Biochemist: The target is adenine phosphoribosyltransferase from Thermoanaerobacter pseudethanolicus: MTLEEIKMMIREIPDFPKKGIKFKDITPVLKDAKAFNYSIEMLAKALEGRKFDLIAAPEARGFLFGAPLAYRLGVGFVPVRKPGKLPAETLSYEYELEYGTDSLEIHKDAVLEGQRVVIVDDLLATGGTIYASAKLVESLGGIVDSIIFLTELTFLDGRKKLDGYDIISLIKF

The starting design is an 87-residue minibinder: NKKKERADRLLDLFKFLYRELKKIEAAGGDVDDEDAIDAALEKVKEYDPLAADYEEDLRDFADAYRIFDGEDLLIFVIQYLAEFAKQ

Modelled complex:
């Protein structure tokens, strides 16, 4: 199996949710056991030789890759979620969007001072969600070792938002 | 340029509607509730009476707000405004 085969399994759904909109659907990759296993193995391979303590990922699709990757690598997993979703005391980070603001939260005890964290998501678009996730990790005294994505929408230039971090993407669109 | 002005106005209306939808959720409301969406759209029309000319577009945004989160909503807005500007 190859990354090009995974790329071809990601569906582009025209006119979803409205006419003229093209949506990238990763659910065929998730459903196919060989493709999903291969995607996790390739993410793990891209991190080979790195030393880190935790994987962090934002909801919801980041969990689908971050948690299996954490299991595969034998490290802990830390969720980053929208406000009000985590059950214990949180740290919050507000960030700007083209049409407003949004925010993300992490548990205050998620990362100990000096721990190294890899941040994982399914897709790099503009980088705003992942930038916020990186700032939350750093605010707890963690070190962002690297940021890894299964896919990237290169025309949105999210790498520019994430300048200064080590960015890995496996499949480019 | 009339196409750019229309797209810029639509983005401004999306910003206002986004804030109203966030207020609904912050108050414990349900953005799946059609009456709540109708009330939010009425506030957009109070903010800018020309919003009536964009009601279908505003409802499309409200639908996307309910379907998508995070980066997906932003990708939707970018694509939507690009298509809108071609009209």
């Amino acid at each position: 199996m190859t990354l090009e085969e995974i790329k071809m399994m990601i569906r582009e759904i025209p006119d979803f949710p409205k006419k003229g909109i093209k949506f990238k659907d990763i659910t065929p990759v998730l459903k196919d056991a060989k493709a999903f296993n291969y995607s996790i193995e390739m993410l793990a391979k891209a991190l080979e030789g790195r030393k880190f303590d935790l994987i962090a990922a934002p909801e919801a699709r980041g969990f689908l890759f971050g948690a299996p990757l954490a299991y595969r690598l034998g490290v802990g997993f830390v969720p980053v979620r929208k406000p009000g979703k985590l059950p214990a005391e949180t740290l919050s980070y507000e960030y700007e969007l083209e049409y407003g603001t949004d925010s993300l939260e992490i548990h205050k005890d998620a990362v100990l001072e000096g721990q190294r964290v890899v941040i994982v998501d399914d897709l790099l678009a503009t980088g705003g969600t992942i930038y916020a996730s990186a700032k939350l990790v750093e605010s707890l005294g963690g070190i962002v070792d690297s940021i890894i994505f299964l896919t990237e929408l290169t025309f949105l230039d999210g790498r520019k938002k994430l300048d200064g971090y080590d960015i890995i993407s496996l499949i480019k669109f | 340029n009339k196409k750019k002005e229309r797209a810029d106005r639509l983005l401004d209306l999306f910003k206002f509607l986004y804030r109203e939808l966030k207020k609904i959720e912050a108050a414990g409301g349900d953005v799946d509730d059609e009456d709540a969406i109708d009330a939010a759209l009425e506030k957009v029309k109070e903010y800018d009476p020309l919003a009536a000319d964009y009601e279908e577009d505003l409802r499309d945004f409200a639908d996307a707000y309910r379907i998508f989160d995070g980066e997906d909503l932003l990708i939707f807005v970018i694509q939507y405004l690009a298509e809108f500007a071609k009209q």

Where does it sit?

Structural biologist: Mostly against target loops: one around F16 to F23, another around E98 and Y99, and a third running from A125 into a helix at G128 and T129. The binder meets them with helices 1, 3 and 4 and the loop before helix 4. All structures here come from a model, and the binding effects are predicted by scoring them, not measured.

Biochemist: What does K15→R do in binder helix 1?

Structural biologist: The lysine rests against target Y99. The candidate is predicted to bind slightly better and becomes the best design so far, on which further substitutions are made. Arginine keeps that contact and hydrogen-bonds to the backbone of target E98, which may offer a marginal benefit.

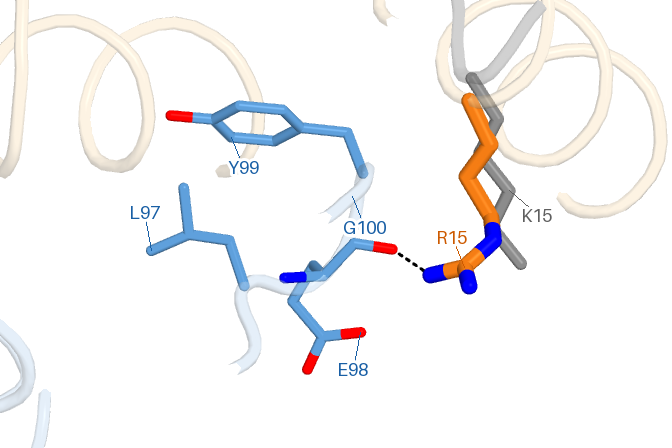
K15→R near target E98 and Y99, with the old side chain gray, the new one orange and target residues blue. In every panel, a dashed line is a polar contact in that particular model; the description keeps to bonds found in a majority of the models.

Biochemist: And G70→M, in the binder loop?

Structural biologist: The glycine only grazes target Y99 and T129. Methionine is slightly disfavored by the calculation, so glycine stays. The new side chain reaches target K82, Y95 and D102, but binder E71 loses contact with target A125 and the T126 backbone. Filling this space may unsettle its neighbor.

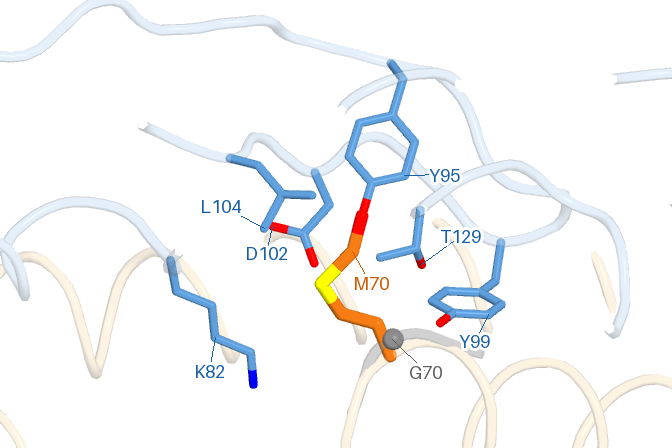
G70→M with target K82, Y95, Y99 and D102.

Biochemist: What about L74→E in helix 4?

Structural biologist: The leucine touches target E98, Y99 and T126, and its backbone hydrogen-bonds to Y99. This candidate is predicted to bind far better, and E74 is carried forward. Glutamate touches the same residues plus target L97, and trades the old bond for hydrogen bonds to T126 and the E98 backbone. Its carbon stem probably preserves the packing while its carboxylate satisfies polar groups that leucine cannot.

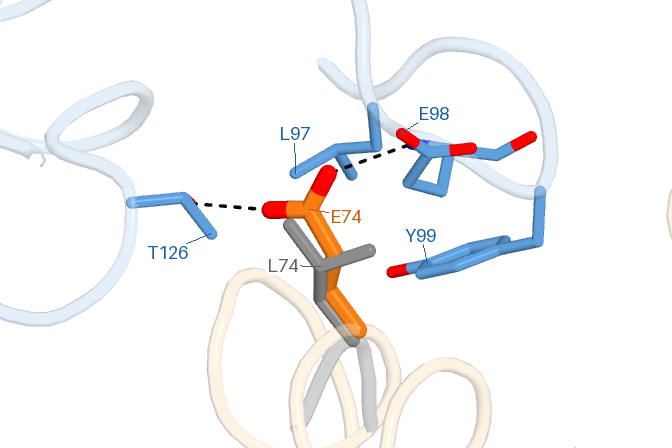
L74→E among target L97, E98, Y99 and T126.

Biochemist: How does E71→D fare, at the start of that helix?

Structural biologist: The glutamate hydrogen-bonds to the target backbone at T126, G127 and G128, and to the T126 and T129 side chains. Aspartate is probably inferior by the score and is not kept. Of those partners, it bonds only to T129. Backbone amides at the start of a helix make a natural nest for an anion, and aspartate seems too short to enter this one fully.

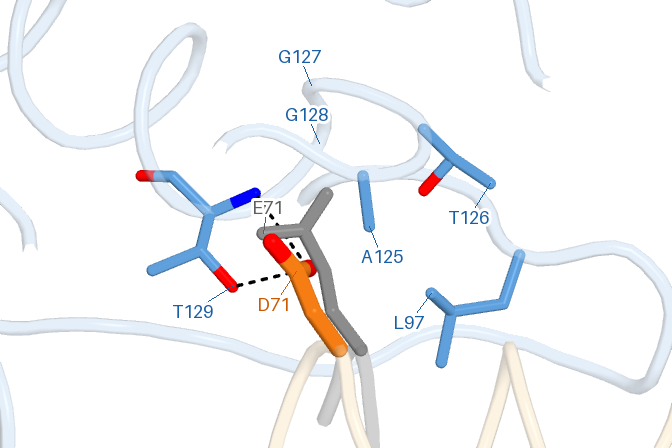
E71→D beside target A125 through T129.

Biochemist: What happens with D63→Y in helix 3?

Structural biologist: The aspartate forms a salt bridge with target K18. Predicted binding is about the same, so D63 stays. Tyrosine lies against target P17 and K18, and that packing may make up for the missing charge pair.

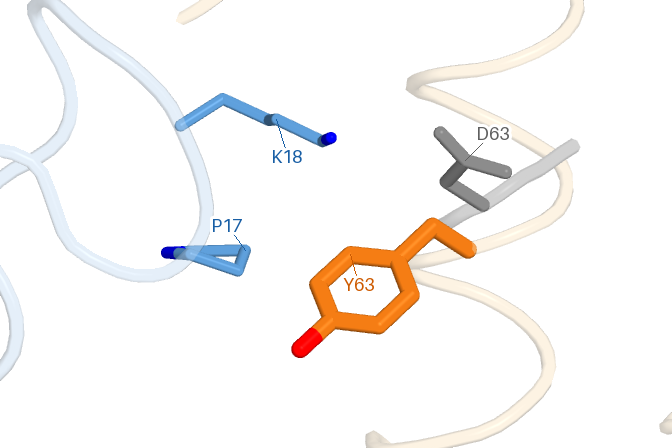
D63→Y next to target P17 and K18.

Biochemist: And D60→A, a turn earlier?

Structural biologist: This aspartate also pairs with target K18. The substitution is predicted to impair binding and is dropped. Alanine still touches the lysine but cannot pair with its charge, and binder D63 loses its salt bridge too. Leaving K18 without these acidic partners is the likely cost.

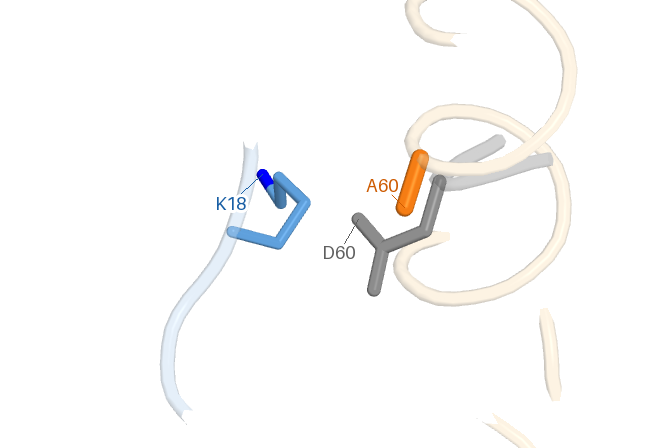
D60→A beside target K18.

Biochemist: What does V77→K do in helix 4?

Structural biologist: The valine sits against target Y99. The candidate is predicted to bind far worse, so valine remains. Lysine still touches Y99 and gains a salt bridge with target E98, but binder F61 loses Y99, and binder Y18 loses target G100 and T101. A long, charged side chain probably disrupts the nonpolar packing around Y99 by more than a salt bridge can repay.

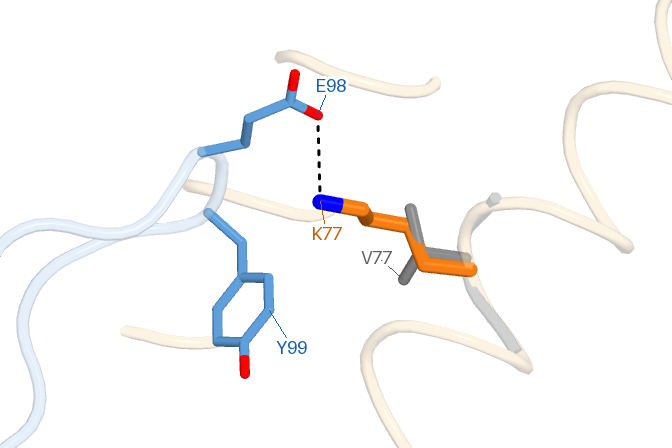
V77→K with target E98 and Y99.

Biochemist: And its neighbor, F76→Q?

Structural biologist: The ring contacts target P17, K18 and I21. The calculation has no real preference, and F76 stays. Glutamine exchanges those contacts for a hydrogen bond to the backbone of target F16, perhaps an even trade. Meanwhile, binder D57 replaces D60 in pairing with target K18.

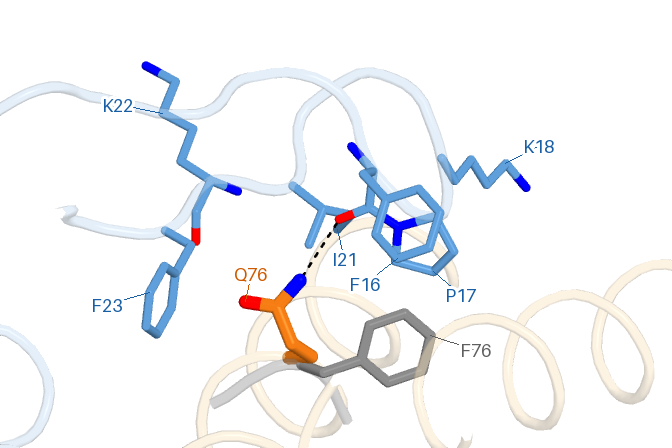
F76→Q near target F16, P17, K18 and I21.

Biochemist: How about Q79→W, further along helix 4?

Structural biologist: The glutamine touches target I21 and hydrogen-bonds to the backbone of target K22. With tryptophan the design is far less likely to bind, by the model, so Q79 is retained. The ring reaches target I21, K22 and F155, but the backbone bond disappears, as does the salt bridge from binder D63 to target K18. Both the lost bonding and the added bulk may contribute.

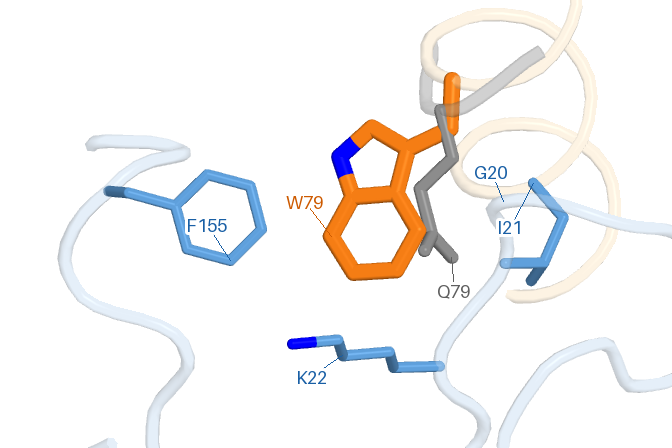
Q79→W among target I21, K22 and F155.

Biochemist: What comes of reversing a charge with E83→K?

Structural biologist: The glutamate, late in helix 4, lies against target G20. The candidate is about equal by the score and is not adopted. Lysine hydrogen-bonds to the backbone of target K19 instead. Neither residue makes a salt bridge with the target, which may be why the sign matters little.

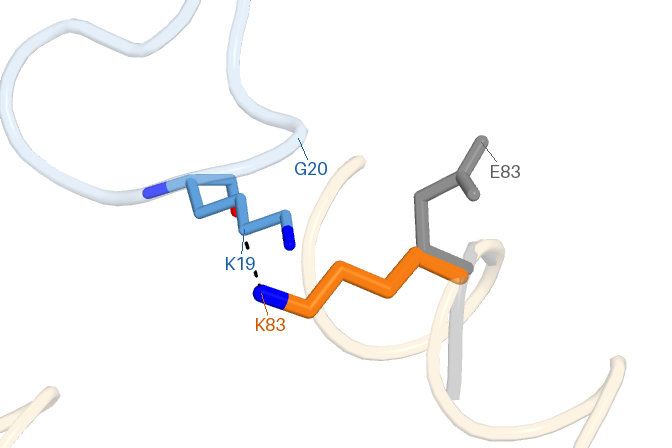
E83→K by target K19 and G20.

Biochemist: What about E74→S?

Structural biologist: The glutamate spans target L97, E98, Y99 and T126, bonding to T126 and the E98 backbone. Serine is probably disfavored by the calculation, so E74 stays. It only brushes those residues. Polarity alone seems insufficient here without the length to bridge the target loops.

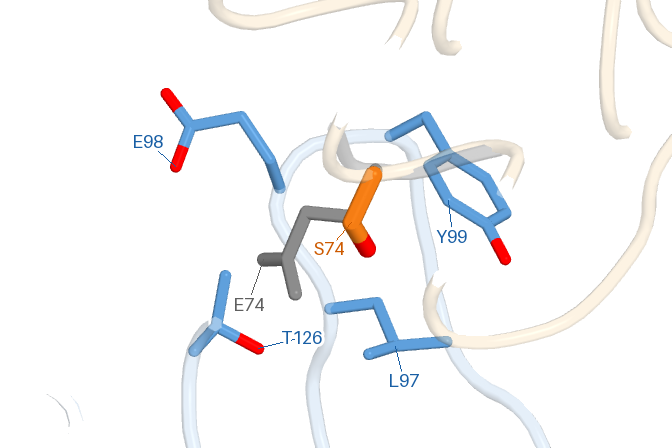
E74→S with target L97, E98, Y99 and T126.

Biochemist: And Y18→W, back in binder helix 1?

Structural biologist: The tyrosine lies along target Y99 and G100 and hydrogen-bonds to the T101 backbone. Tryptophan is predicted to improve binding and joins R15 and E74 in the best design so far. It gives up that bond but covers target Y99, G100 and T101. The broader ring probably suits the flat surface that a glycine exposes, though binder E71 also rearranges its contacts.

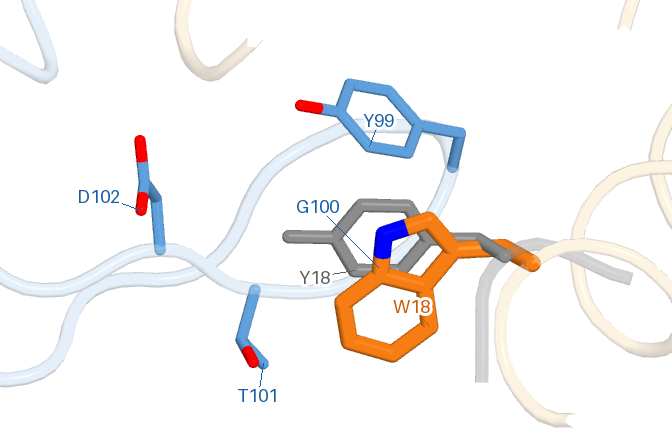
Y18→W alongside target Y99, G100 and T101.

Biochemist: What does I67→F do in helix 3?

Structural biologist: The isoleucine touches target P17. Predicted binding is essentially unchanged, and I67 stays. Phenylalanine also touches only P17, so its extra bulk apparently finds nothing more to grip.

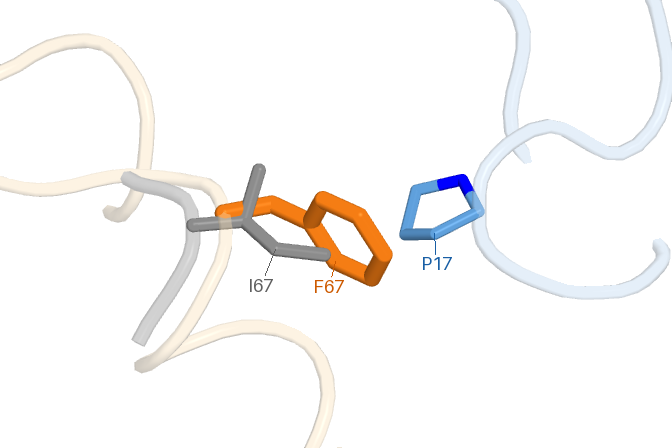
I67→F beside target P17.

Biochemist: What if R15→K restores the original lysine?

Structural biologist: The arginine contacts target Y99 and bonds to the E98 backbone. The reversal is predicted to bind about equally well, so R15 remains. Lysine keeps the Y99 contact without the bond. Arginine's earlier edge is slight and does not show with W18 present, which suggests that this bond matters little.

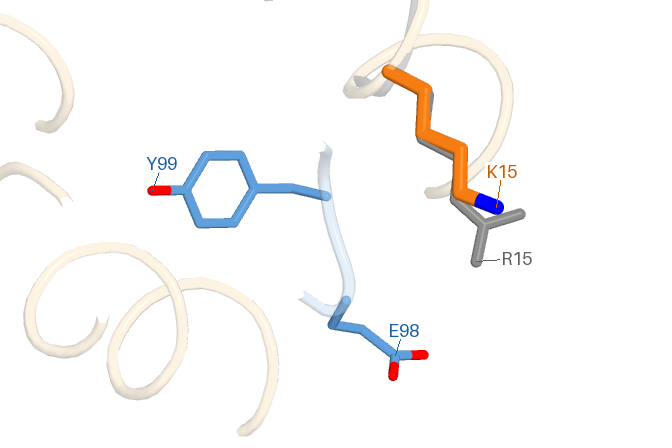
R15→K near target E98 and Y99.

Biochemist: How does F68→V fare in the binder loop?

Structural biologist: The ring nestles among target F16, P17 and F23. Valine is slightly inferior by the score and is set aside. It reaches only P17. Losing the aromatic partners is the likely penalty, perhaps softened because binder I67 now touches target F16.

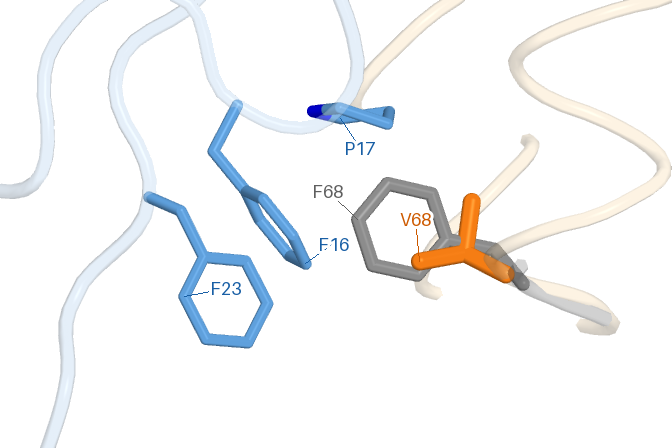
F68→V with target F16, P17 and F23.

Biochemist: And Q79→F?

Structural biologist: Again the glutamine starts against target I21, bonded to the target K22 backbone. The candidate is predicted to bind worse, and glutamine stays. Phenylalanine meets target I21 and F155 but cannot make that bond, and binder D63 again loses target K18. The parallel with tryptophan suggests that aromatic packing is a poor replacement for a slim, hydrogen-bonding side chain here.

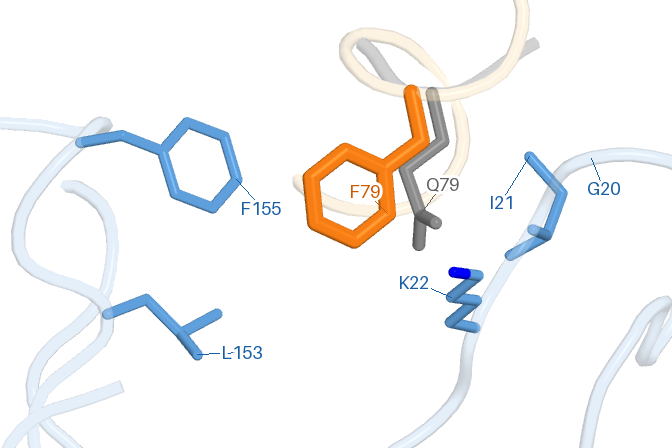
Q79→F near target I21, K22 and F155.

Biochemist: What about D72→Q, early in helix 4?

Structural biologist: The aspartate makes a salt bridge with target R61. The design is about as likely to bind, by the model, and D72 is kept. Glutamine merely skims target F23 and R61. The contacts don't explain why losing this bridge costs so little.

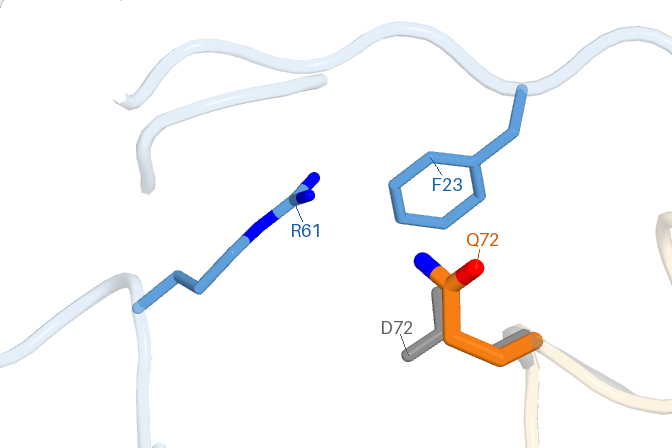
D72→Q with target F23 and R61.

Biochemist: And F76→W?

Structural biologist: The phenylalanine lies against target P17, K18 and I21. Tryptophan is neither favored nor disfavored by the calculation, so F76 stays. The larger ring touches P17 and I21 and finds no new partner. Since glutamine is tolerated too, the position appears permissive.

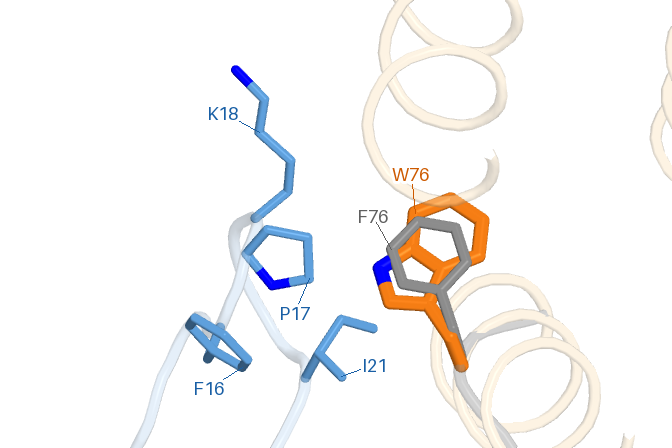
F76→W near target P17, K18 and I21.

Biochemist: Which design is best overall?

Structural biologist: The one carrying K15→R, Y18→W and L74→E: NKKKERADRLLDLFRFLWRELKKIEAAGGDVDDEDAIDAALEKVKEYDPLAADYEEDLRDFADAYRIFDGEDLEIFVIQYLAEFAKQ

It is predicted to bind far better than the starting design, and its interface is modelled with confidence.

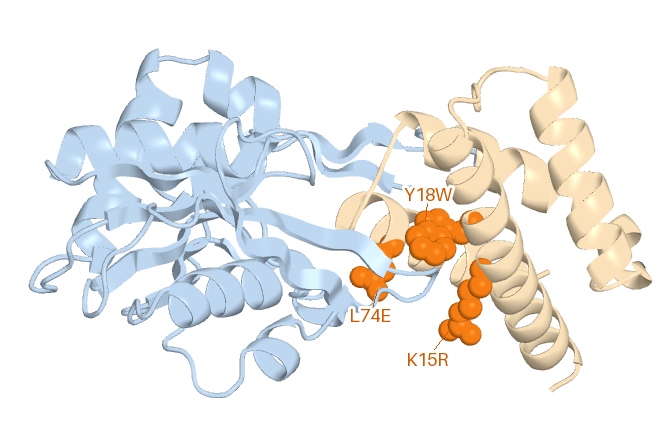
The whole final complex, with the target pale blue, the binder pale orange and the side chains from K15→R, Y18→W and L74→E as orange spheres.

Biochemist: So what does this target want from a binder?

Structural biologist: The predictions favor polar side chains that reach its backbone. Glutamate at binder position 74, the largest gain, links target E98 and T126. Glutamate at 71 fits the target's T126 to T129 nest, and glutamine at 79 bonds to the target K22 backbone.

Around target Y99, they favor nonpolar packing, with a broad tryptophan at binder position 18 and a compact valine at 77. They also favor an acid at 60 facing target K18 and, more mildly, phenylalanine at 68 against target F16 and F23, with glycine at 70. Binder positions 63, 67, 72, 76 and 83 tolerate the substitutions tried, and either arginine or lysine serves at 15.

The calculation argues most strongly against lysine at 77 and large aromatics at 79, especially tryptophan. It also disfavors removing the acid at 60 and probably shortening the side chains at 71 or 74. A new contact tends not to improve predicted binding here when it displaces those its neighbors already make.